The binder covers a mostly helical surface of an HTH gntR-type domain-containing protein from Alphaproteobacteria, where nonpolar side chains lie among charged and polar ones. It is a 63-residue minibinder, and all three of its helices touch this surface. Every structure and binding effect described here is computed, and nothing has been measured.

Target sequence: MEQATAEIQATKSLAHQIATALQQEIVQGTLSVEERLPSETEIAKRFGVSQPTVREALKILAAKKLVRSKRGPNGGVFVNAPSLTAASHMLQEMTTWFVGLGVFGLSEIVEARLLLGRTCVQLAAQRATEEDLRSIEATLDAFERVDISDEEFCRLDVAFHHAIAQATGNNELRFIMLVVNDSLIPATNMISFRFRERGRVVSLHSDILDALRARDAAAATAAFEELIAYQSSVYEKALSARQAEQPRKQALTQDGR

Starting binder: GESPEKEKKFLNAAYFYAARAKNVPQLEKDLDYLVKQHGVSDEDGKEFKEYIIEEFRAYRPGR

Predicted complex (target, then binder):
């Protein structure tokens, strides 16, 4: 069997192959964080390709947030510093894919949010700085406006929980909660927007902030659990309303075949 | 004829994709993938996709 599969990826663009090679150098540390990349001319010579091909490769790396361009006399293309937000976005895409494959379902993600989120509010009650508390309060103040869109309501819901995760003083936990919350909160907001009462949601978020201000970890845990319980009841209501609109399915389920 | 359990799994996954979709054309491609992945019939798949697209439009007007 003549199969040159290891080398045959040459049918993919040269720009993609160059981008992959440079990405490996960034990940392996051969190109350091904040380092200026070689010029397009130097890269073109190294790989034996045209400068336009190198520009395309650099655009691929920029789209992945691995590099950035800086204009002017001290300009060029530089290796980006890693960011928790950029890294979490990659894991959110995988989470969505795993949900699509059925690797895990909505109930498992909700359980993870509950268990990890209550730990976050417990820690935040002990560790939040005054700056942290002001950041949490600022998201809640915007949340109370009655004229915001459903998308903005969701953005503020996400922002509130990001501020709590930051208030834990633990960057690894903050990273994990970015992945969990950014995957789940937008989906659940879209499921529930017709059935939720915004005033109730805002009140439950306010109860969490009040407990954090009081430095009462038990009250913060209880308030967070009540928020999740409310949201779960609304998810169930929304999905039940959809099922009630499906008389054809109900008739077919009695056949047993 | 899809069971209520299979429909629920499909719709839950579809909402995760819809929450990330930029517009209806992208959502339609994502939903086509999910119909195949979940083994949903073409007839039920068309109905489920239309439901999610209607929800997306209501949630994100003008997208």
């Amino acid at each position: 069997m003549e199969q040159a599969t290891a080398e045959i990826q040459a049918t993919k663009s040269l720009a993609h192959q160059i981008a992959t090679a440079l990405q490996q150098e960034i990940v392996q540390g051969t190109l350091s964080v904040e380092e200026r990349l070689p010029s397009e001319t130097e890269i073109a010579k190294r790989f034996g390709v045209s400068q336009p091909t190198v520009r395309e490769a650099l655009k691929i790396l920029a789209a992945k947030k691995l590099v950035r361009s800086k204009r002017g006399p001290n300009g060029g293309v530089f290796v980006n510093a890693p960011s928790l937000t950029a890294a979490s976005h990659m894991l959110q895409e995988m989470t969505t894919w795993f949900v699509g494959l059925g690797v895990f379902g909505l109930s498992e993600i909700v359980e993870a949010r509950l268990l990890l989120g209550r730990t976050c509010v417990q820690l935040a009650a002990q560790r939040a700085t005054e700056e942290d508390l002001r950041s949490i309060e600022a998201t809640l103040d915007a949340f109370e406006r009655v004229d915001i869109s459903d998308e903005e309501f969701c953005r503020l819901d996400v922002a509130f929980h990001h501020a709590i995760a930051q208030a834990t003083g633990n960057n690894e936990l903050r990273f994990i909660m970015l992945v969990v919350n950014d995957s789940l909160i937008p989906a659940t907001n879209m499921i529930s927007f017709r059935f939720r009462e915004r005033g109730r949601v805002v009140s439950l978020h306010s109860d969490i902030l009040d407990a954090l201000r009081a430095r009462d970890a038990a009250a913060a845990t209880a308030a967070f659990e009540e928020l999740i319980a409310y949201q779960s009841s609304v998810y169930e209501k929304a999905l039940s309303a959809r099922q009630a609109e499906q008389p054809r399915k109900q008739a077919l389920t009695q056949d047993g075949r | 004829g899809e069971s209520p359990e299979k429909e629920k799994k499909f719709l839950n996954a579809a909402y995760f994709y819809a929450a990330r979709a930029k517009n209806v054309p992208q959502l339609e491609k994502d939903l086509d993938y999910l119909v195949k992945q979940h083994g949903v019939s073409d007839e039920d798949g068309k109905e489920f996709k239309e439901y999610i697209i209607e929800e997306f439009r209501a949630y994100r007007p003008g997208r």

Each step applies one or two swaps to the template, meaning the best design so far, and is compared with it. Swaps are always in the binder, and residues numbered above 63 always belong to the target.

Step 1 makes Y33W in helix 2 and comes out ahead in the prediction. The tyrosine hydrogen-bonds to the target's W97, whereas the tryptophan rests against W97, G100 and L101. Its broader ring probably covers this nonpolar patch better. The binder's Y17 also gains a hydrogen bond to the backbone of T96. W33 joins the template.

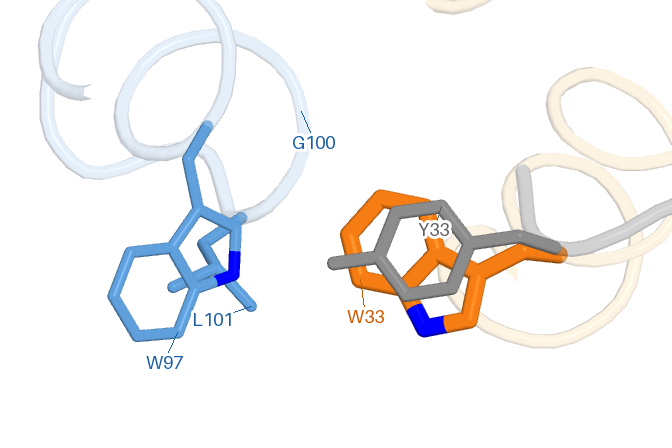
Y33W beside the target's W97, G100 and L101, with the old side chain in gray, the new one in orange and target residues in blue. Dashes in these pictures mark polar contacts in a single prediction; the description keeps to bonds found in a majority of the models.

Step 2 pairs Y17E in helix 1 with F56R in helix 3, and the prediction puts it behind. Glutamate still touches the target's T96 but loses the tyrosine's hydrogen bond and its contact with G100. Arginine meets M190, which F56 only grazes. Trading aromatic rings for charges near nonpolar surface may be costly, though either swap could be responsible.

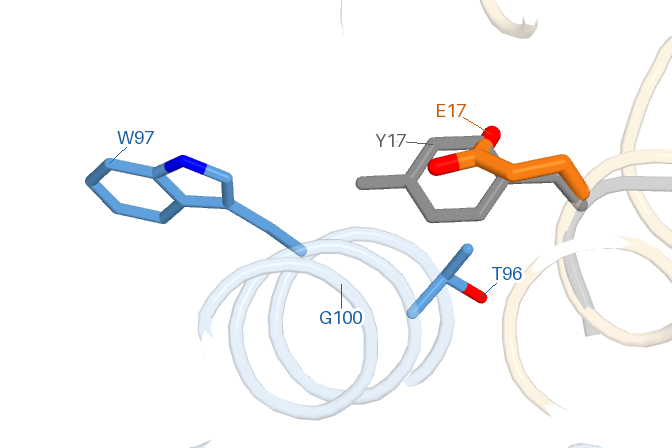
Y17E with the target's T96, W97 and G100.

In step 3, A18V in helix 1 comes out behind in the prediction. Both side chains lie against the target's M190, so the added bulk finds no new partner, and the binder's E7 and E47 lose their salt bridges to R242. Valine suits a helix less well than alanine and may also crowd this spot.

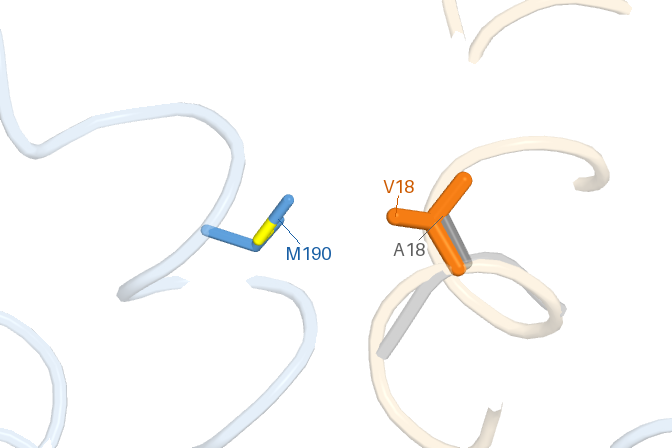
A18V next to the target's M190.

Step 4 combines Y15L and A19I, both in helix 1, and falls behind in the prediction. Leucine keeps the target's M190 and I191 and adds A187 and Y235, while isoleucine reaches beyond P186 to S183 and A187. Yet the binder's F16, R20 and A58 lose touch with L184, Q92 and F193, respectively. New local contacts may come at the expense of the wider fit.

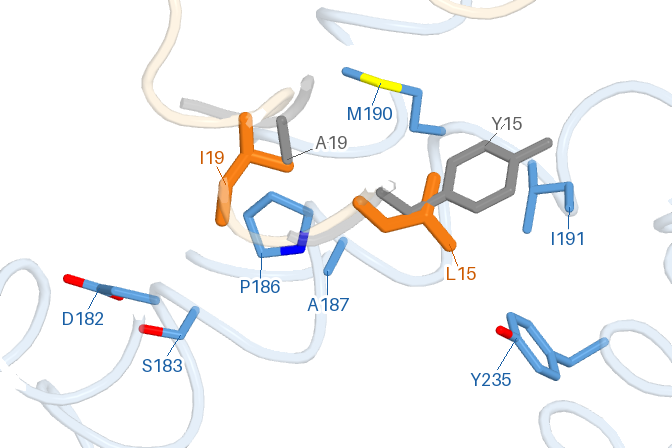
Y15L and A19I among the target's S183, P186, A187, M190, I191 and Y235.

With F16M in helix 1, step 5 comes out about level in the prediction. Phenylalanine sits among the target's V99, L106, I109, S183, L184 and A187. Methionine keeps most of these, giving up I109 and L184 and picking up T96. A flexible nonpolar chain seems able to stand in for the ring, but the template retains F16.

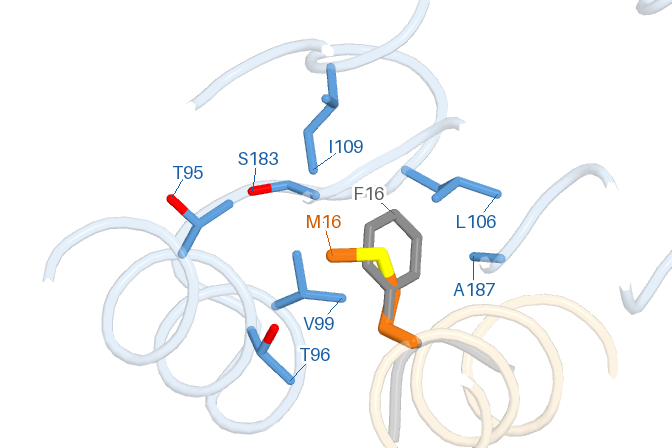
F16M with the target's T96, V99, L106, I109, S183 and A187.

Step 6 brings P4T in helix 1 and E47Y in helix 3, leaving the prediction essentially unchanged. Proline only brushes the target's Q243, while threonine hydrogen-bonds to it through its own backbone. At position 47, a salt bridge to R242 and a hydrogen bond to Q246 give way to packing against Q246 and P247. Gains and losses may cancel, and neither swap is kept.

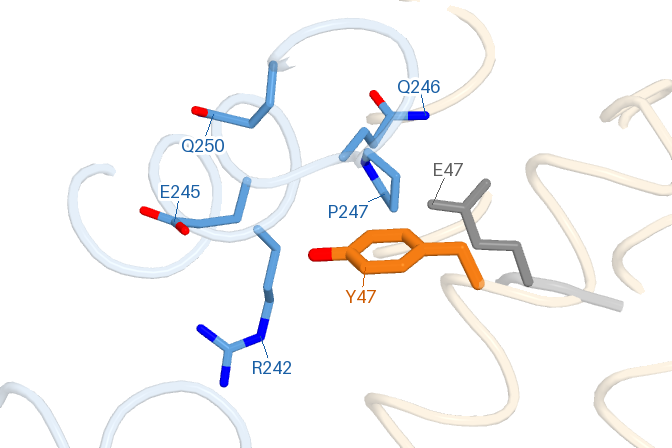
E47Y near the target's R242, Q246 and P247.

Step 7, Y59F in helix 3 with R60Y in the following loop, comes out ahead in the prediction. Phenylalanine holds the tyrosine's contacts with the target's D150, E151, N189, M190 and F193, and adds C154. Y60 gives up the arginine's salt bridge to E151 but still lies against that residue and also reaches M190. Fuller nonpolar packing plausibly explains the gain, although the two contributions cannot be separated. Both swaps enter the template.

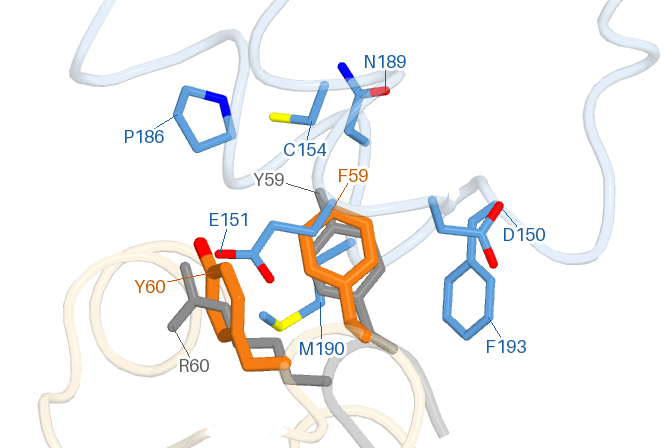
Y59F and R60Y with the target's D150, E151, C154, N189, M190 and F193.

A18I and E47Y together put step 8 behind in the prediction. Isoleucine, like alanine, contacts only the target's M190. E47 now rests against P247, and tyrosine adds Q246. Since E47Y is part of a level pair in step 6 and valine at 18 falls behind on its own, the branched side chain at 18 is the likelier cause.

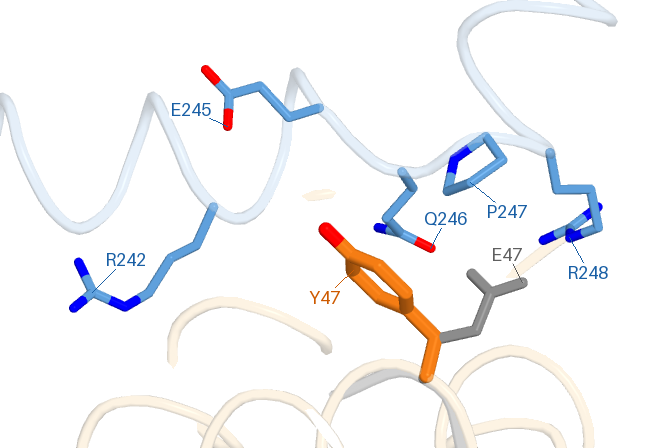
E47Y alongside the target's R242, E245, Q246 and P247.

Step 9 tries the loop swap Y60I, which comes out behind in the prediction. Isoleucine touches the same target residues as tyrosine, E151 and M190, and the binder's E7 loses a hydrogen bond to Q243. The local contacts do not explain the result, though a flat ring may cover this surface better than a short branched chain.

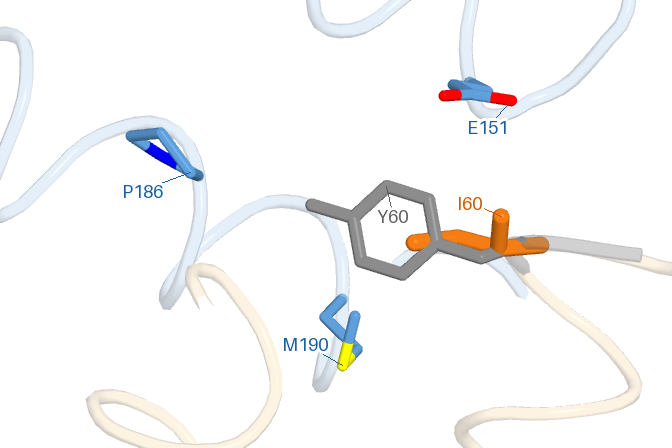
Y60I with the target's E151, P186 and M190.

For step 10, L11R in helix 1 and Y51N in helix 3 leave the design behind in the prediction. Arginine keeps the leucine's contact with the target's L239, while asparagine loses even the tyrosine's faint touch on E245. Hydrogen bonds from the binder's E7 to Q243 and N12 to Y235 also disappear. Those losses, or a charge placed against nonpolar L239, could account for the drop.

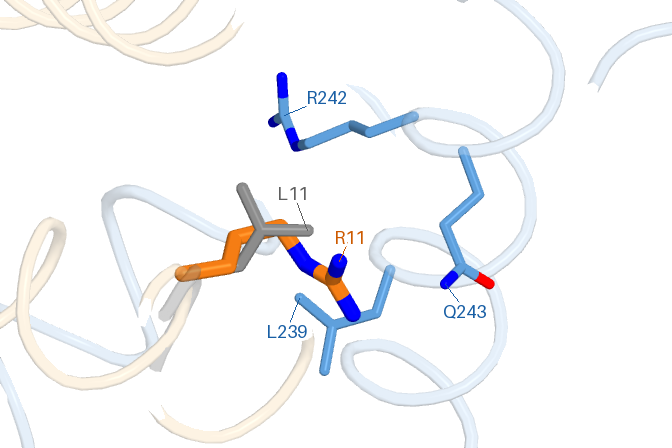
L11R near the target's L239, R242 and Q243.

Step 11 makes F16Q in helix 1 and E55H in helix 3, and comes out far behind in the prediction. The variant cannot be placed reliably on the target, so its contacts are unknown. In the template, F16 fills the nonpolar site around the target's V99, I109 and L184, and E55 forms salt bridges with R194 and R242. Disturbing both at once probably removes too much support.

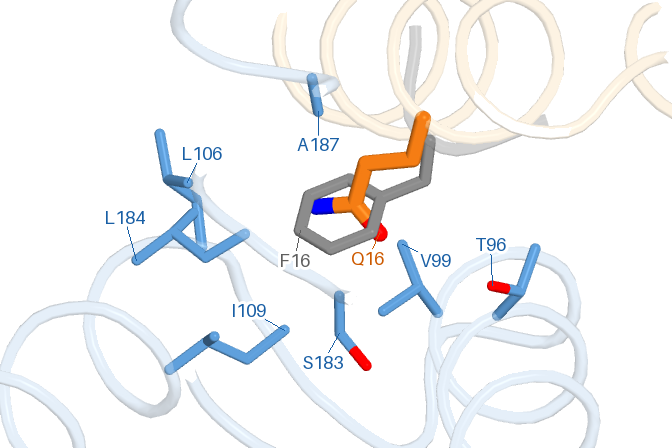
F16Q, with the variant overlaid on the template's pose, among the target's V99, L106, I109, L184 and A187.

In step 12, E7P in helix 1 plus Y51R in helix 3 comes out roughly even in the prediction. Proline gives up the glutamate's hydrogen bond to the target's Q243 and its salt bridge to K249. Arginine gains a salt bridge with E245 but sits near the like charge of R194, so attraction and repulsion may offset each other. The template stays as it is.

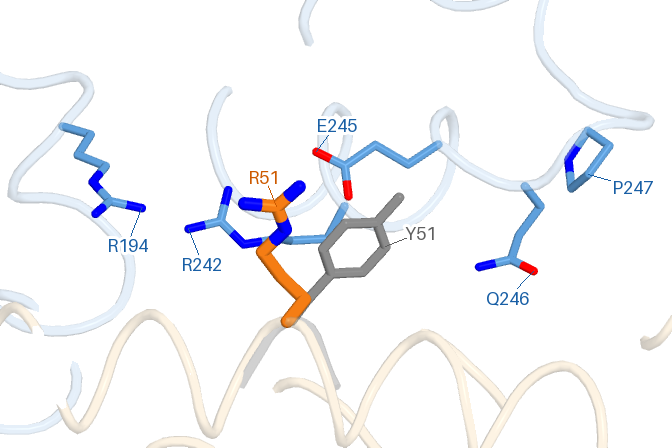
Y51R with the target's R194, R242 and E245.

Step 13 joins R20E in helix 1 to W33L in helix 2 and lands behind in the prediction. Glutamate stays against the target's Q92 and T96, with the hydrogen bond moving from Q92 to T96. Leucine makes no lasting contact where tryptophan covers G100 and L101. That loss fits the lesson of step 1, but a negative charge near the target's E93 may hurt too.

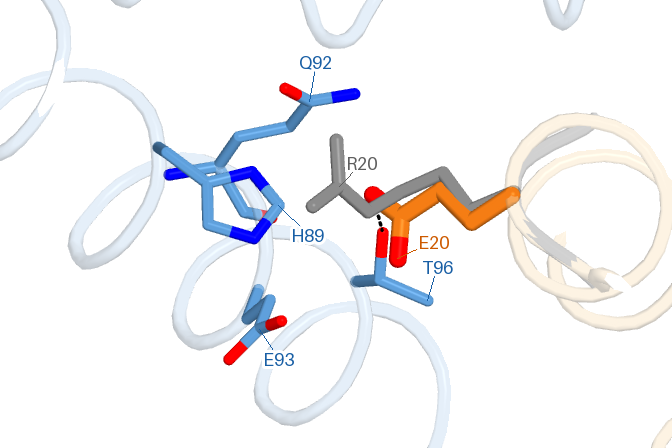
R20E beside the target's H89, Q92, E93 and T96.

Step 14 couples F16Q with L34N in helix 2, and the prediction places it behind. Glutamine hydrogen-bonds to the backbone of the target's S183 and touches A187, but leaves V99, L106, I109 and L184. Asparagine hardly reaches G100, which leucine lies against. Both designs carrying Q16 fall behind while M16 holds level, suggesting that this site needs a nonpolar side chain, although F16Q is never tried alone.

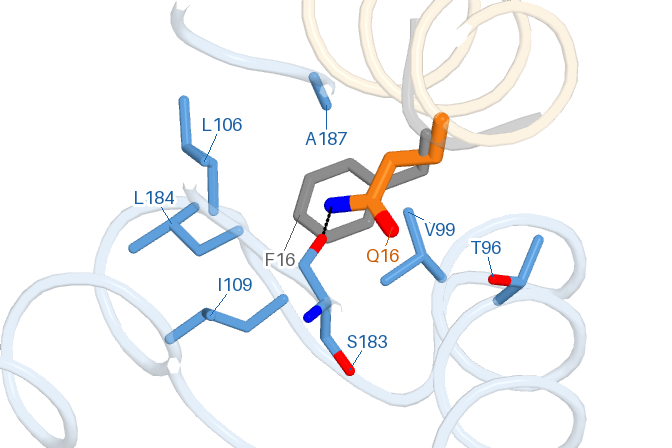
F16Q with the target's V99, L106, I109, S183, L184 and A187.

Step 15 makes N12F in helix 1 and F48L in helix 3, and comes out ahead in the prediction. Asparagine touches the target's L106 and hydrogen-bonds to Y235, whereas phenylalanine spreads over V99, G105, L106 and I109, sharing the patch that holds the binder's F16. Position 48 shifts its contact from Q246 to R242. The enlarged nonpolar cluster is an appealing explanation, but neither swap is isolated. Both are carried forward.

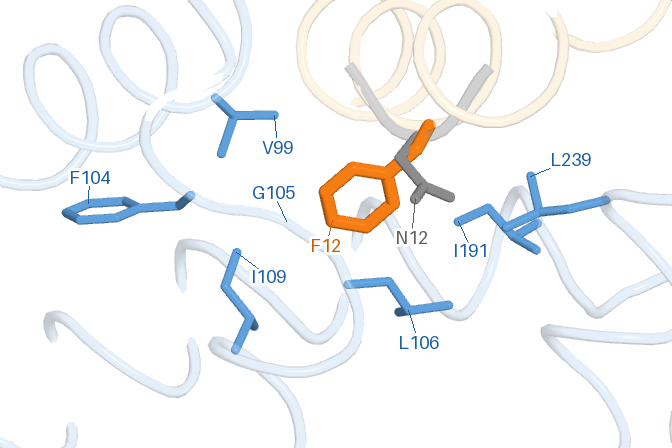
N12F among the target's V99, G105, L106 and I109.

The best design overall carries N12F, Y33W, F48L, Y59F and R60Y. It comes out far ahead of the start in the prediction, with a confidently modelled interface.

Its sequence: GESPEKEKKFLFAAYFYAARAKNVPQLEKDLDWLVKQHGVSDEDGKELKEYIIEEFRAFYPGR

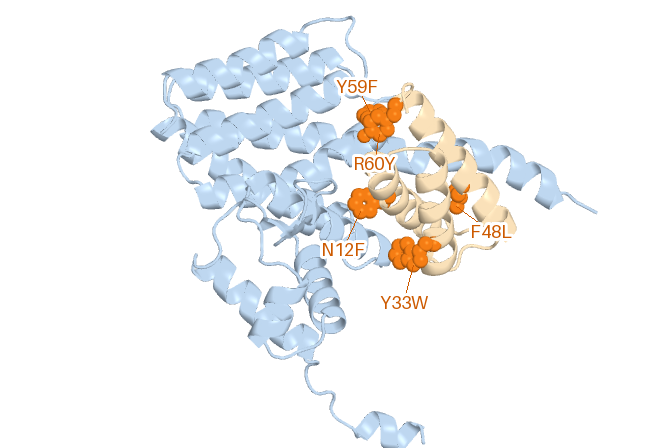
The whole complex, with the target in pale blue, the binder in pale orange and the side chains that differ from the start as orange spheres.

Against this target, the predictions favor broad nonpolar side chains on three patches. Binder positions 12 and 16 cover the target's V99, L106 and I109, with phenylalanine at both and methionine tolerated at 16. Tryptophan at 33, supported by L34, covers the patch formed by W97, G100 and L101. Phenylalanine at 59 and tyrosine at 60 cover the surface around E151, M190 and F193. Alanine appears to suit 18 and 19, where helix 1 meets the target's M190 and P186.

Around these patches, the favored design keeps Y15 and Y17, R20 near the target's Q92 and E93, and E55 paired with R194. Binder positions 4, 7 and 47 look more forgiving, on the evidence of paired swaps. The predictions argue against branched bulk at 18 and isoleucine at 60 and, less certainly, against a polar side chain at 16, acids at 17 or 20, and a smaller residue at 33.